Q: The target is an acyl carrier protein from Azospirillum, possibly just one domain of it, and the binder is a 92-residue minibinder.

Target: MDKSMERENVSTLLLEVMQSVFFDPGITIDDETVAEDVNGWDSLSHVRLLLAIEKKFSITIGPLEADRLKNVGELIDLIQKKMAG

Starting design: SLEKEVVEILAKADLRFLKDNGKDFYEELKEAFGLEDDGYERVIIYMLRFQYRKLKKVFSRDEIREIFYEFLETFDEDERKELKKIVERIIQ

Predicted structure:
Amino acid sequence: MDKSMERENVSTLLLEVMQSVFFDPGITIDDETVAEDVNGWDSLSHVRLLLAIEKKFSITIGPLEADRLKNVGELIDLIQKKMAG
Amino acid sequence: SLEKEVVEILAKADLRFLKDNGKDFYEELKEAFGLEDDGYERVIIYMLRFQYRKLKKVFSRDEIREIFYEFLETFDEDERKELKKIVERIIQ
């Protein structure tokens, strides 16, 4: 494990990705944010979001890993973990 | 209940979208994100697991299987077989 990105930096970049995917620059997030809190987060945009994250952070997110995430905080933790390994 | 009806409708809408538009949607994603050739199954799994998480809050495993399988009867035999494998992995 060579490098990791600060969690705050991951959160900032993730927010930018979300604003782009959902076409809503007004989105804000916190660790407890869930899909139901975000307008436009449906099954199709879910796929777009996961793929946009993979591209942005140069990581791969497996479907089971994605399925177990309860909120945005866990998503940030997963991204950070995947970047470190 | 109304919650059950909404969740079932949304899941069936996803299955219809996959039938009518799935390949076009996947080609869009490949162009936008540079996906590998074998990514279509991954896209299907992402979509169906999103709906499965909602379905399992209000339906039993057997009811969910029936919901998915009923719609899969509209697919041709080869595609139906592959989608059934994916559904069984999701419900498992």
């Amino acid at each position: 494990m060579d490098k990791s990105m600060e969690r705050e930096n991951v959160s900032t970049l993730l927010l930018e990705v979300m604003q782009s995917v959902f076409f809503d620059p007004g989105i804000t997030i916190d660790d407890e944010t869930v899909a139901e809190d975000v307008n436009g987060w449906d099954s199709l945009s879910h796929v777009r979001l996961l793929l946009a994250i993979e591209k942005k952070f140069s990581i791969t997110i497996g479907p089971l890993e994605a399925d177990r995430l309860k909120n945005v905080g866990e998503l940030i933790d997963l991204i950070q973990k995947k970047m470190a390994g | 209940s109304l919650e059950k009806e909404v969740v079932e409708i949304l899941a069936k809408a996803d299955l219809r979208f996959l039938k009518d538009n799935g390949k076009d949607f996947y080609e869009e994603l490949k162009e936008a994100f540079g996906l590998e050739d074998d990514g279509y199954e991954r896209v299907i799994i992402y979509m169906l697991r999103f709906q499965y998480r909602k379905l399992k809050k209000v339906f039993s495993r057997d009811e969910i299987r029936e919901i998915f399988y009923e719609f899969l009867e509209t697919f041709d035999e080869d595609e139906r077989k592959e989608l059934k494998k994916i559904v069984e992995r999701i419900i498992q």

How does this design sit?

A: Every structure and outcome here is a prediction from modelled interfaces, not a measurement. Binder helices 1 and 2 cover a hydrophobic strip formed by the target's L44, V47, L50, L51 and P63. Around it, binder E28, R42 and R49 form salt bridges with target R48, E54 and D67, respectively.

Q: What happens with F to Y at position 33, M to I at 47 and R to G at 49?

A: This mutant ranks better and becomes the parent sequence. On helix 1, Y33 keeps the old ring's contacts with target L51 and A52, but not K55. On helix 2, I47 rests on target V47 instead of L44, and G49 gives up the bridge to D67. Elsewhere, binder K57 pairs with target E36, and binder R89 meets target L64. No single mutation can be credited.

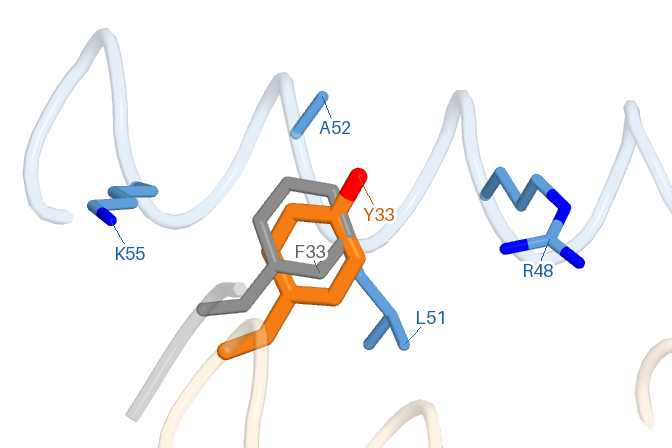
F33Y beside target R48, L51, A52 and K55, with the old side chain gray, the new one orange and target residues blue. The close-ups each come from a single predicted structure, whose polar contacts are dashed; the text goes by what most predictions agree on, which may be fewer bonds.

Q: And Y to R at position 33 with Y to F at 46?

A: The prediction is a large loss. R33 leaves target L51 and A52, and binder L35 also loses L51. On helix 2, F46 keeps the hydrophobic contacts but lacks the hydroxyl that bonded to target I61's backbone. Either could matter.

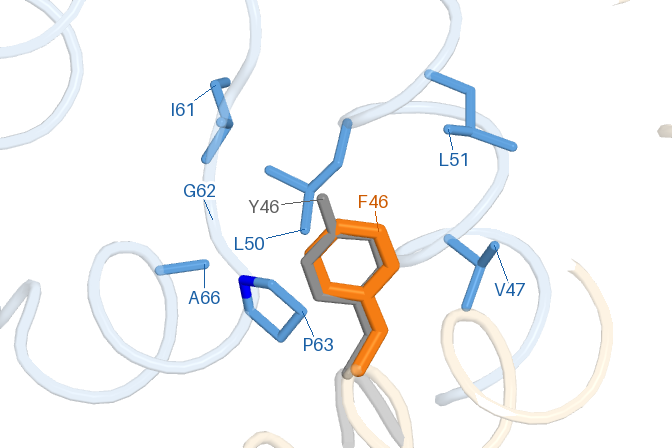
Y46F with target V47, L50, I61, P63 and A66.

Q: What about F to L at position 25?

A: It is expected to be a weaker binder. From helix 1, F25 spans target L44 and V47, while leucine reaches only L44. The broader ring probably covers this patch better.

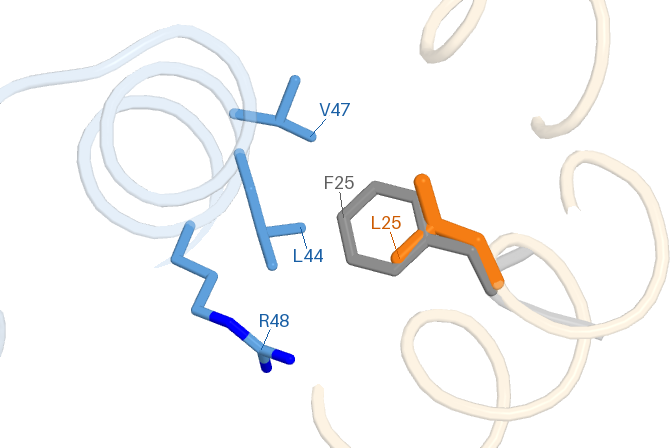
F25L with target L44, V47 and R48.

Q: How do V to L at position 43, Y to V at 46 and R to W at 53 fare?

A: Together these helix 2 mutations come out behind in the prediction. Binder L43 only grazes target V47, which valine sat against, and V46 loses target A66 and the I61 hydrogen bond. W53 trades a bond to target L69's backbone for one to D67's and leans on D67 and R68, apparently without compensating.

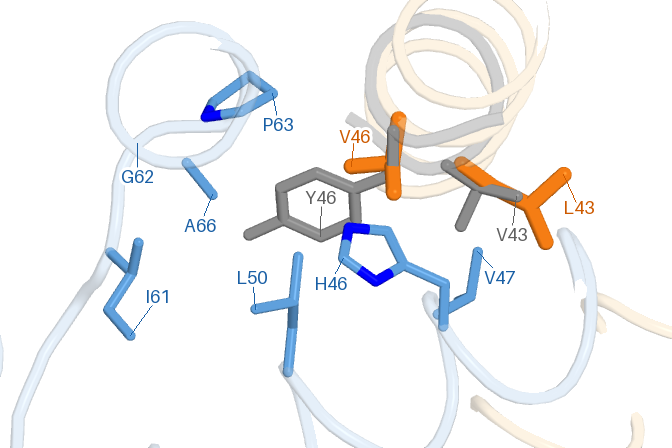
Y46V and V43L with target V47, L50, I61 and P63.

Q: What does R to K at position 42 do?

A: It brings a predicted gain and joins the parent sequence. Like arginine, this helix 2 lysine pairs with target E54 and lies against P63, but it adds a hydrogen bond to I61's backbone. Its compact charged tip may fit this spot better.

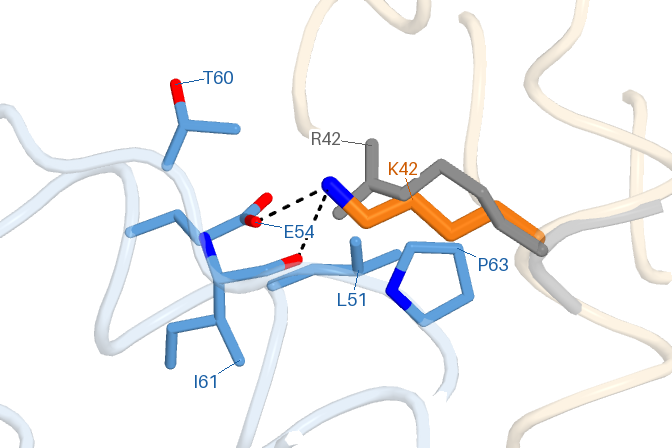
R42K with target E54, I61 and P63.

Q: And I to L at position 45, Y to T at 46 and F to H at 50?

A: That mutant ranks far worse. Along helix 2, L45 still meets target P63, but T46 retains only V47. H50 gains hydrogen bonds to target S43 and D67 while losing A35 and W41. Smaller, more polar side chains seem a poor exchange for the two rings.

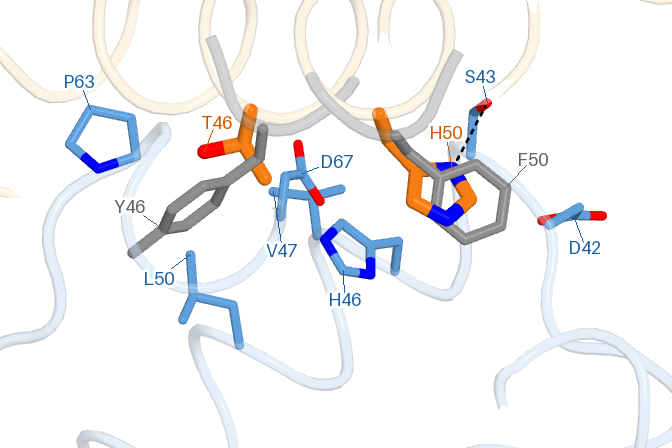
Y46T and F50H with target S43, H46, V47, L50 and P63.

Q: What about I to P at position 47, Y to H at 52 and R to E at 89?

A: A much weaker binder is expected, and the model cannot place it reliably, so its contacts are unknown. In the parent sequence, I47 touches target L44 and V47, Y52 has no lasting partner, and R89 on helix 4 brushes target L64. Proline lacks the amide hydrogen a helix needs and may disrupt helix 2, though it is not tested alone.

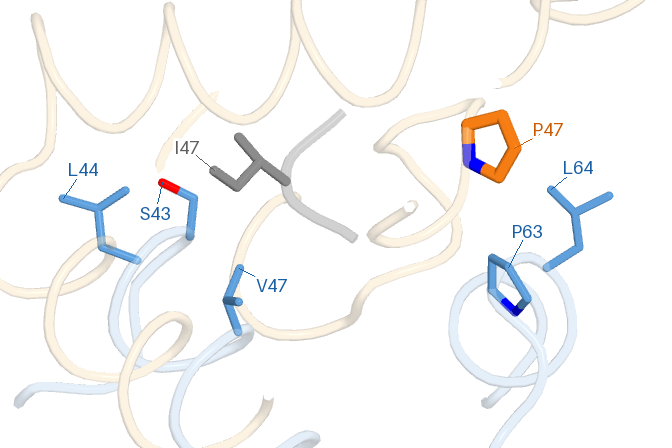
I47P, laid onto the earlier design's pose, near target S43, L44 and V47.

Q: How about D to E at position 14 with F to Q at 25?

A: This helix 1 pair falls far behind in the prediction. E14 still bonds to target S43, but the longer side chain brings its negative charge near D42. Q25 abandons target L44 and V47 and only skims R48. Repulsion and lost hydrophobic cover may both contribute.

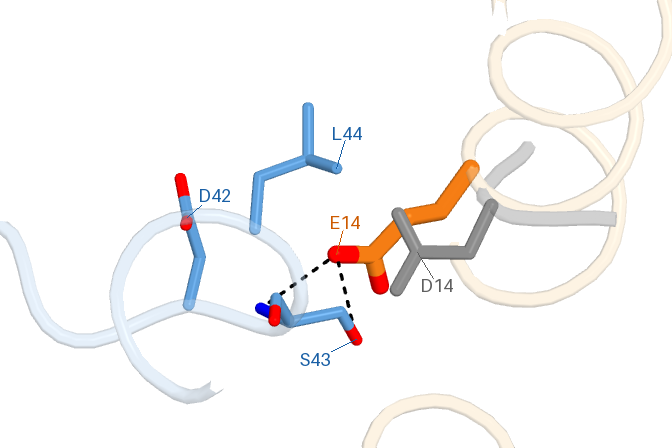
D14E with target D42, S43 and L44.

Q: And F to L at position 17 with L to F at 35?

A: The predicted loss is large. On helix 1, L17 no longer reaches target L44, while F35, in a loop, touches L51 as leucine did. Uncovering L44 is a plausible cause, though the bulkier loop residue could also interfere.

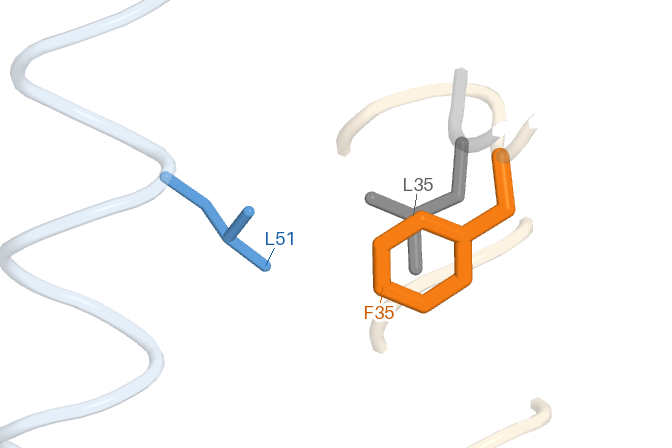
L35F with target L51.

Q: What does F to S at position 50 do?

A: It ranks far worse. From helix 2, F50 lies against target A35, W41, D42, S43 and H46, and serine keeps only H46. New hydrogen bonds elsewhere do not rescue it, suggesting that this site needs a large nonpolar surface.

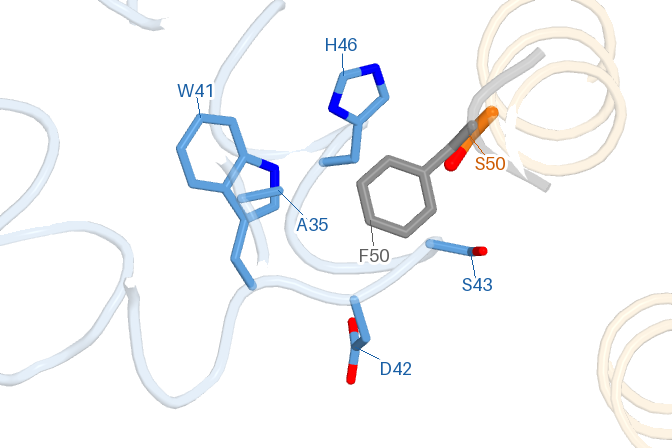
F50S with target A35, W41, D42, S43 and H46.

Q: What about G to A at position 39 and E to F at 82?

A: The mutant comes out ahead in the prediction and becomes the parent sequence. Neither position, on helices 2 and 4, holds a target contact before or after, and binder K42 loses its bond to target I61, so contacts do not explain the result. Alanine might stabilize the helix relative to glycine.

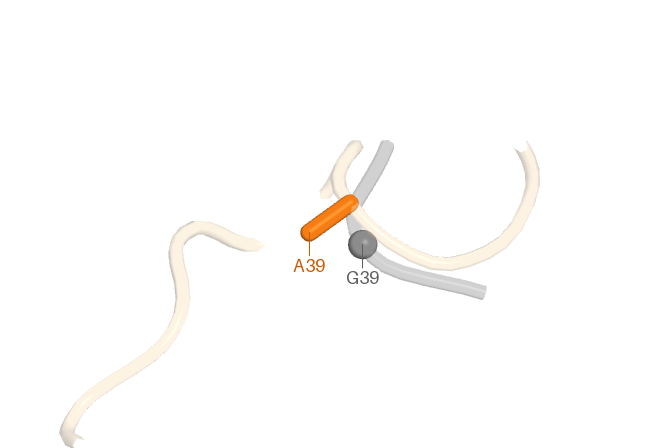
G39A, with no target residue close enough to be drawn.

Q: And L to I at position 72?

A: It ranks about the same, so L72 stays. Both side chains, similar in size and chemistry, sit on helix 3 clear of the target.

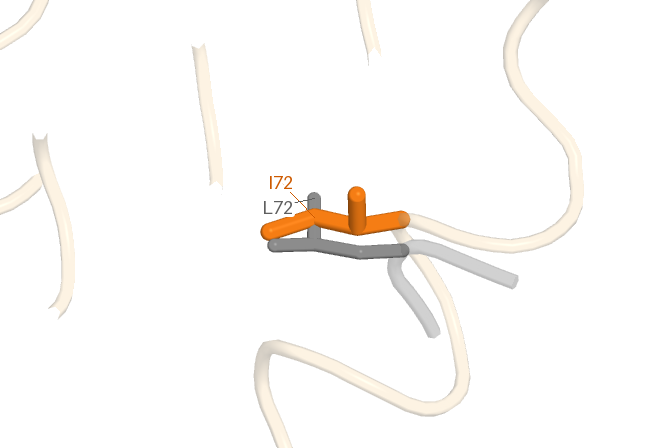
L72I, with no target residue near enough to show.

Q: How do D to E at position 24 and G to L at 49 fare?

A: They give a predicted loss. Position 24, on helix 1, stays out of contact. L49 reaches target P63 and D67, which glycine hardly approached, but binder D14, Y46 and I47 lose target S43, A66 and L44, respectively. The added bulk may nudge the binder out of position.

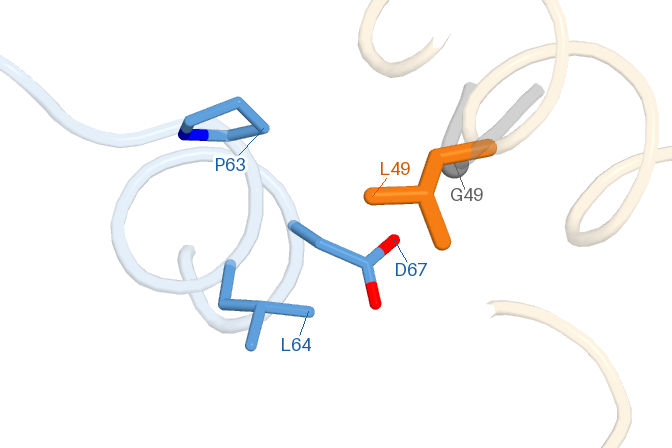
G49L with target P63, L64 and D67.

Q: What about G to N at position 49 with R to H at 53?

A: A weaker binder is expected. Both new side chains touch and hydrogen-bond to target D67, where the old residues made only glancing contact. Binder Y46 again loses target A66, so filling position 49 may cost more than it adds.

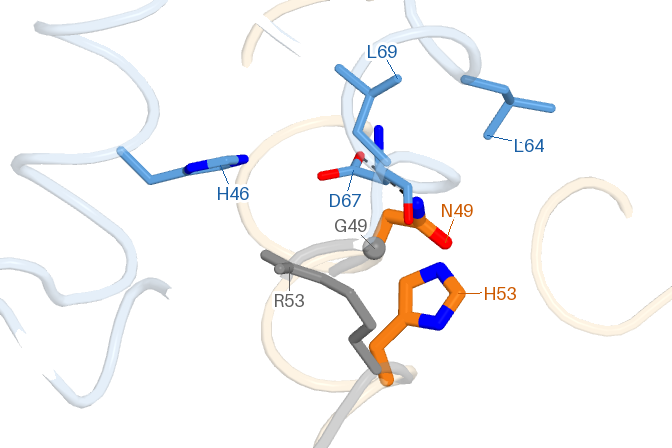
R53H and G49N with target H46, L64, D67 and L69.

Q: And K to R at position 56?

A: The prediction is essentially unchanged, and K56 stays. This helix 2 position keeps its positive charge and engages the target with neither residue.

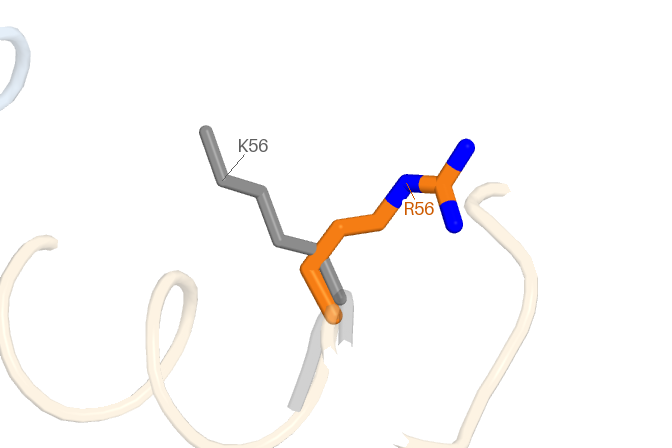
K56R, with no target residue within drawing range.

Q: What happens with D to N at position 14, E to R at 28 and I to V at 90?

A: The mutant ranks far worse. On helix 1, N14 loses the hydrogen bond to target S43, and R28 replaces the bridge to R48 with a like charge that makes no lasting contact. On helix 4, V90 drops a faint touch on target L64. The lost polar pairings are the likelier cause.

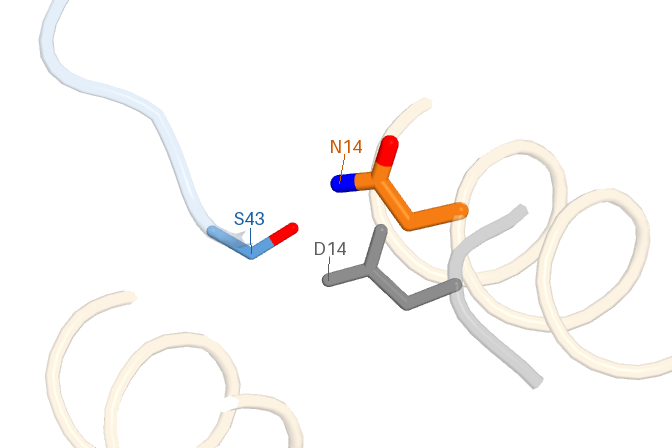
D14N with target S43.

Q: Which design is best overall?

A: The one carrying F33Y, G39A, R42K, M47I, R49G and E82F. It ranks far better than the start, with a confidently predicted interface.

Final design: SLEKEVVEILAKADLRFLKDNGKDFYEELKEAYGLEDDAYEKVIIYILGFQYRKLKKVFSRDEIREIFYEFLETFDEDERKFLKKIVERIIQ

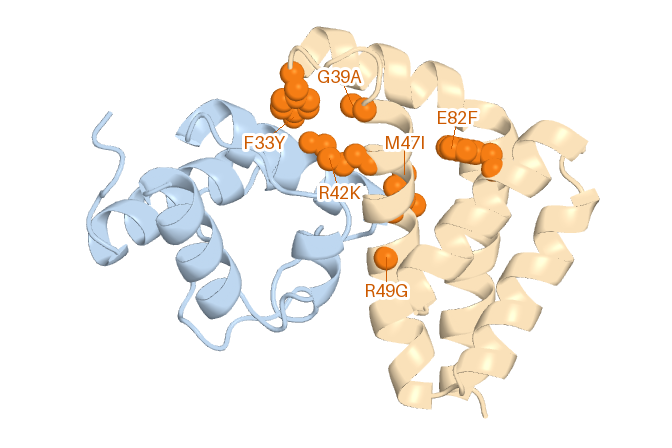
The final complex, with the target pale blue, the binder pale orange and side chains that differ from the start as orange spheres.

Q: What does this target want from a binder?

A: The predictions favor broad hydrophobic cover. The clearest cases, each tested alone, are binder F50 by target W41 and H46, and F25 over L44. Combined mutations also support binder F17 on target L44, Y33 and L35 on L51, V43 and I47 on V47, and Y46 across V47, L50 and P63, with its hydroxyl reaching I61's backbone.

At the rim, they favor binder K42 opposite target E54 and, less certainly, D14 at S43, E28 opposite R48 and glycine at position 49. They disfavor shrinking the aromatic residues or replacing them with polar side chains, proline within helix 2, and like charges near target D42 or R48. Extra hydrogen bonds do not appear to make up for lost hydrophobic contact.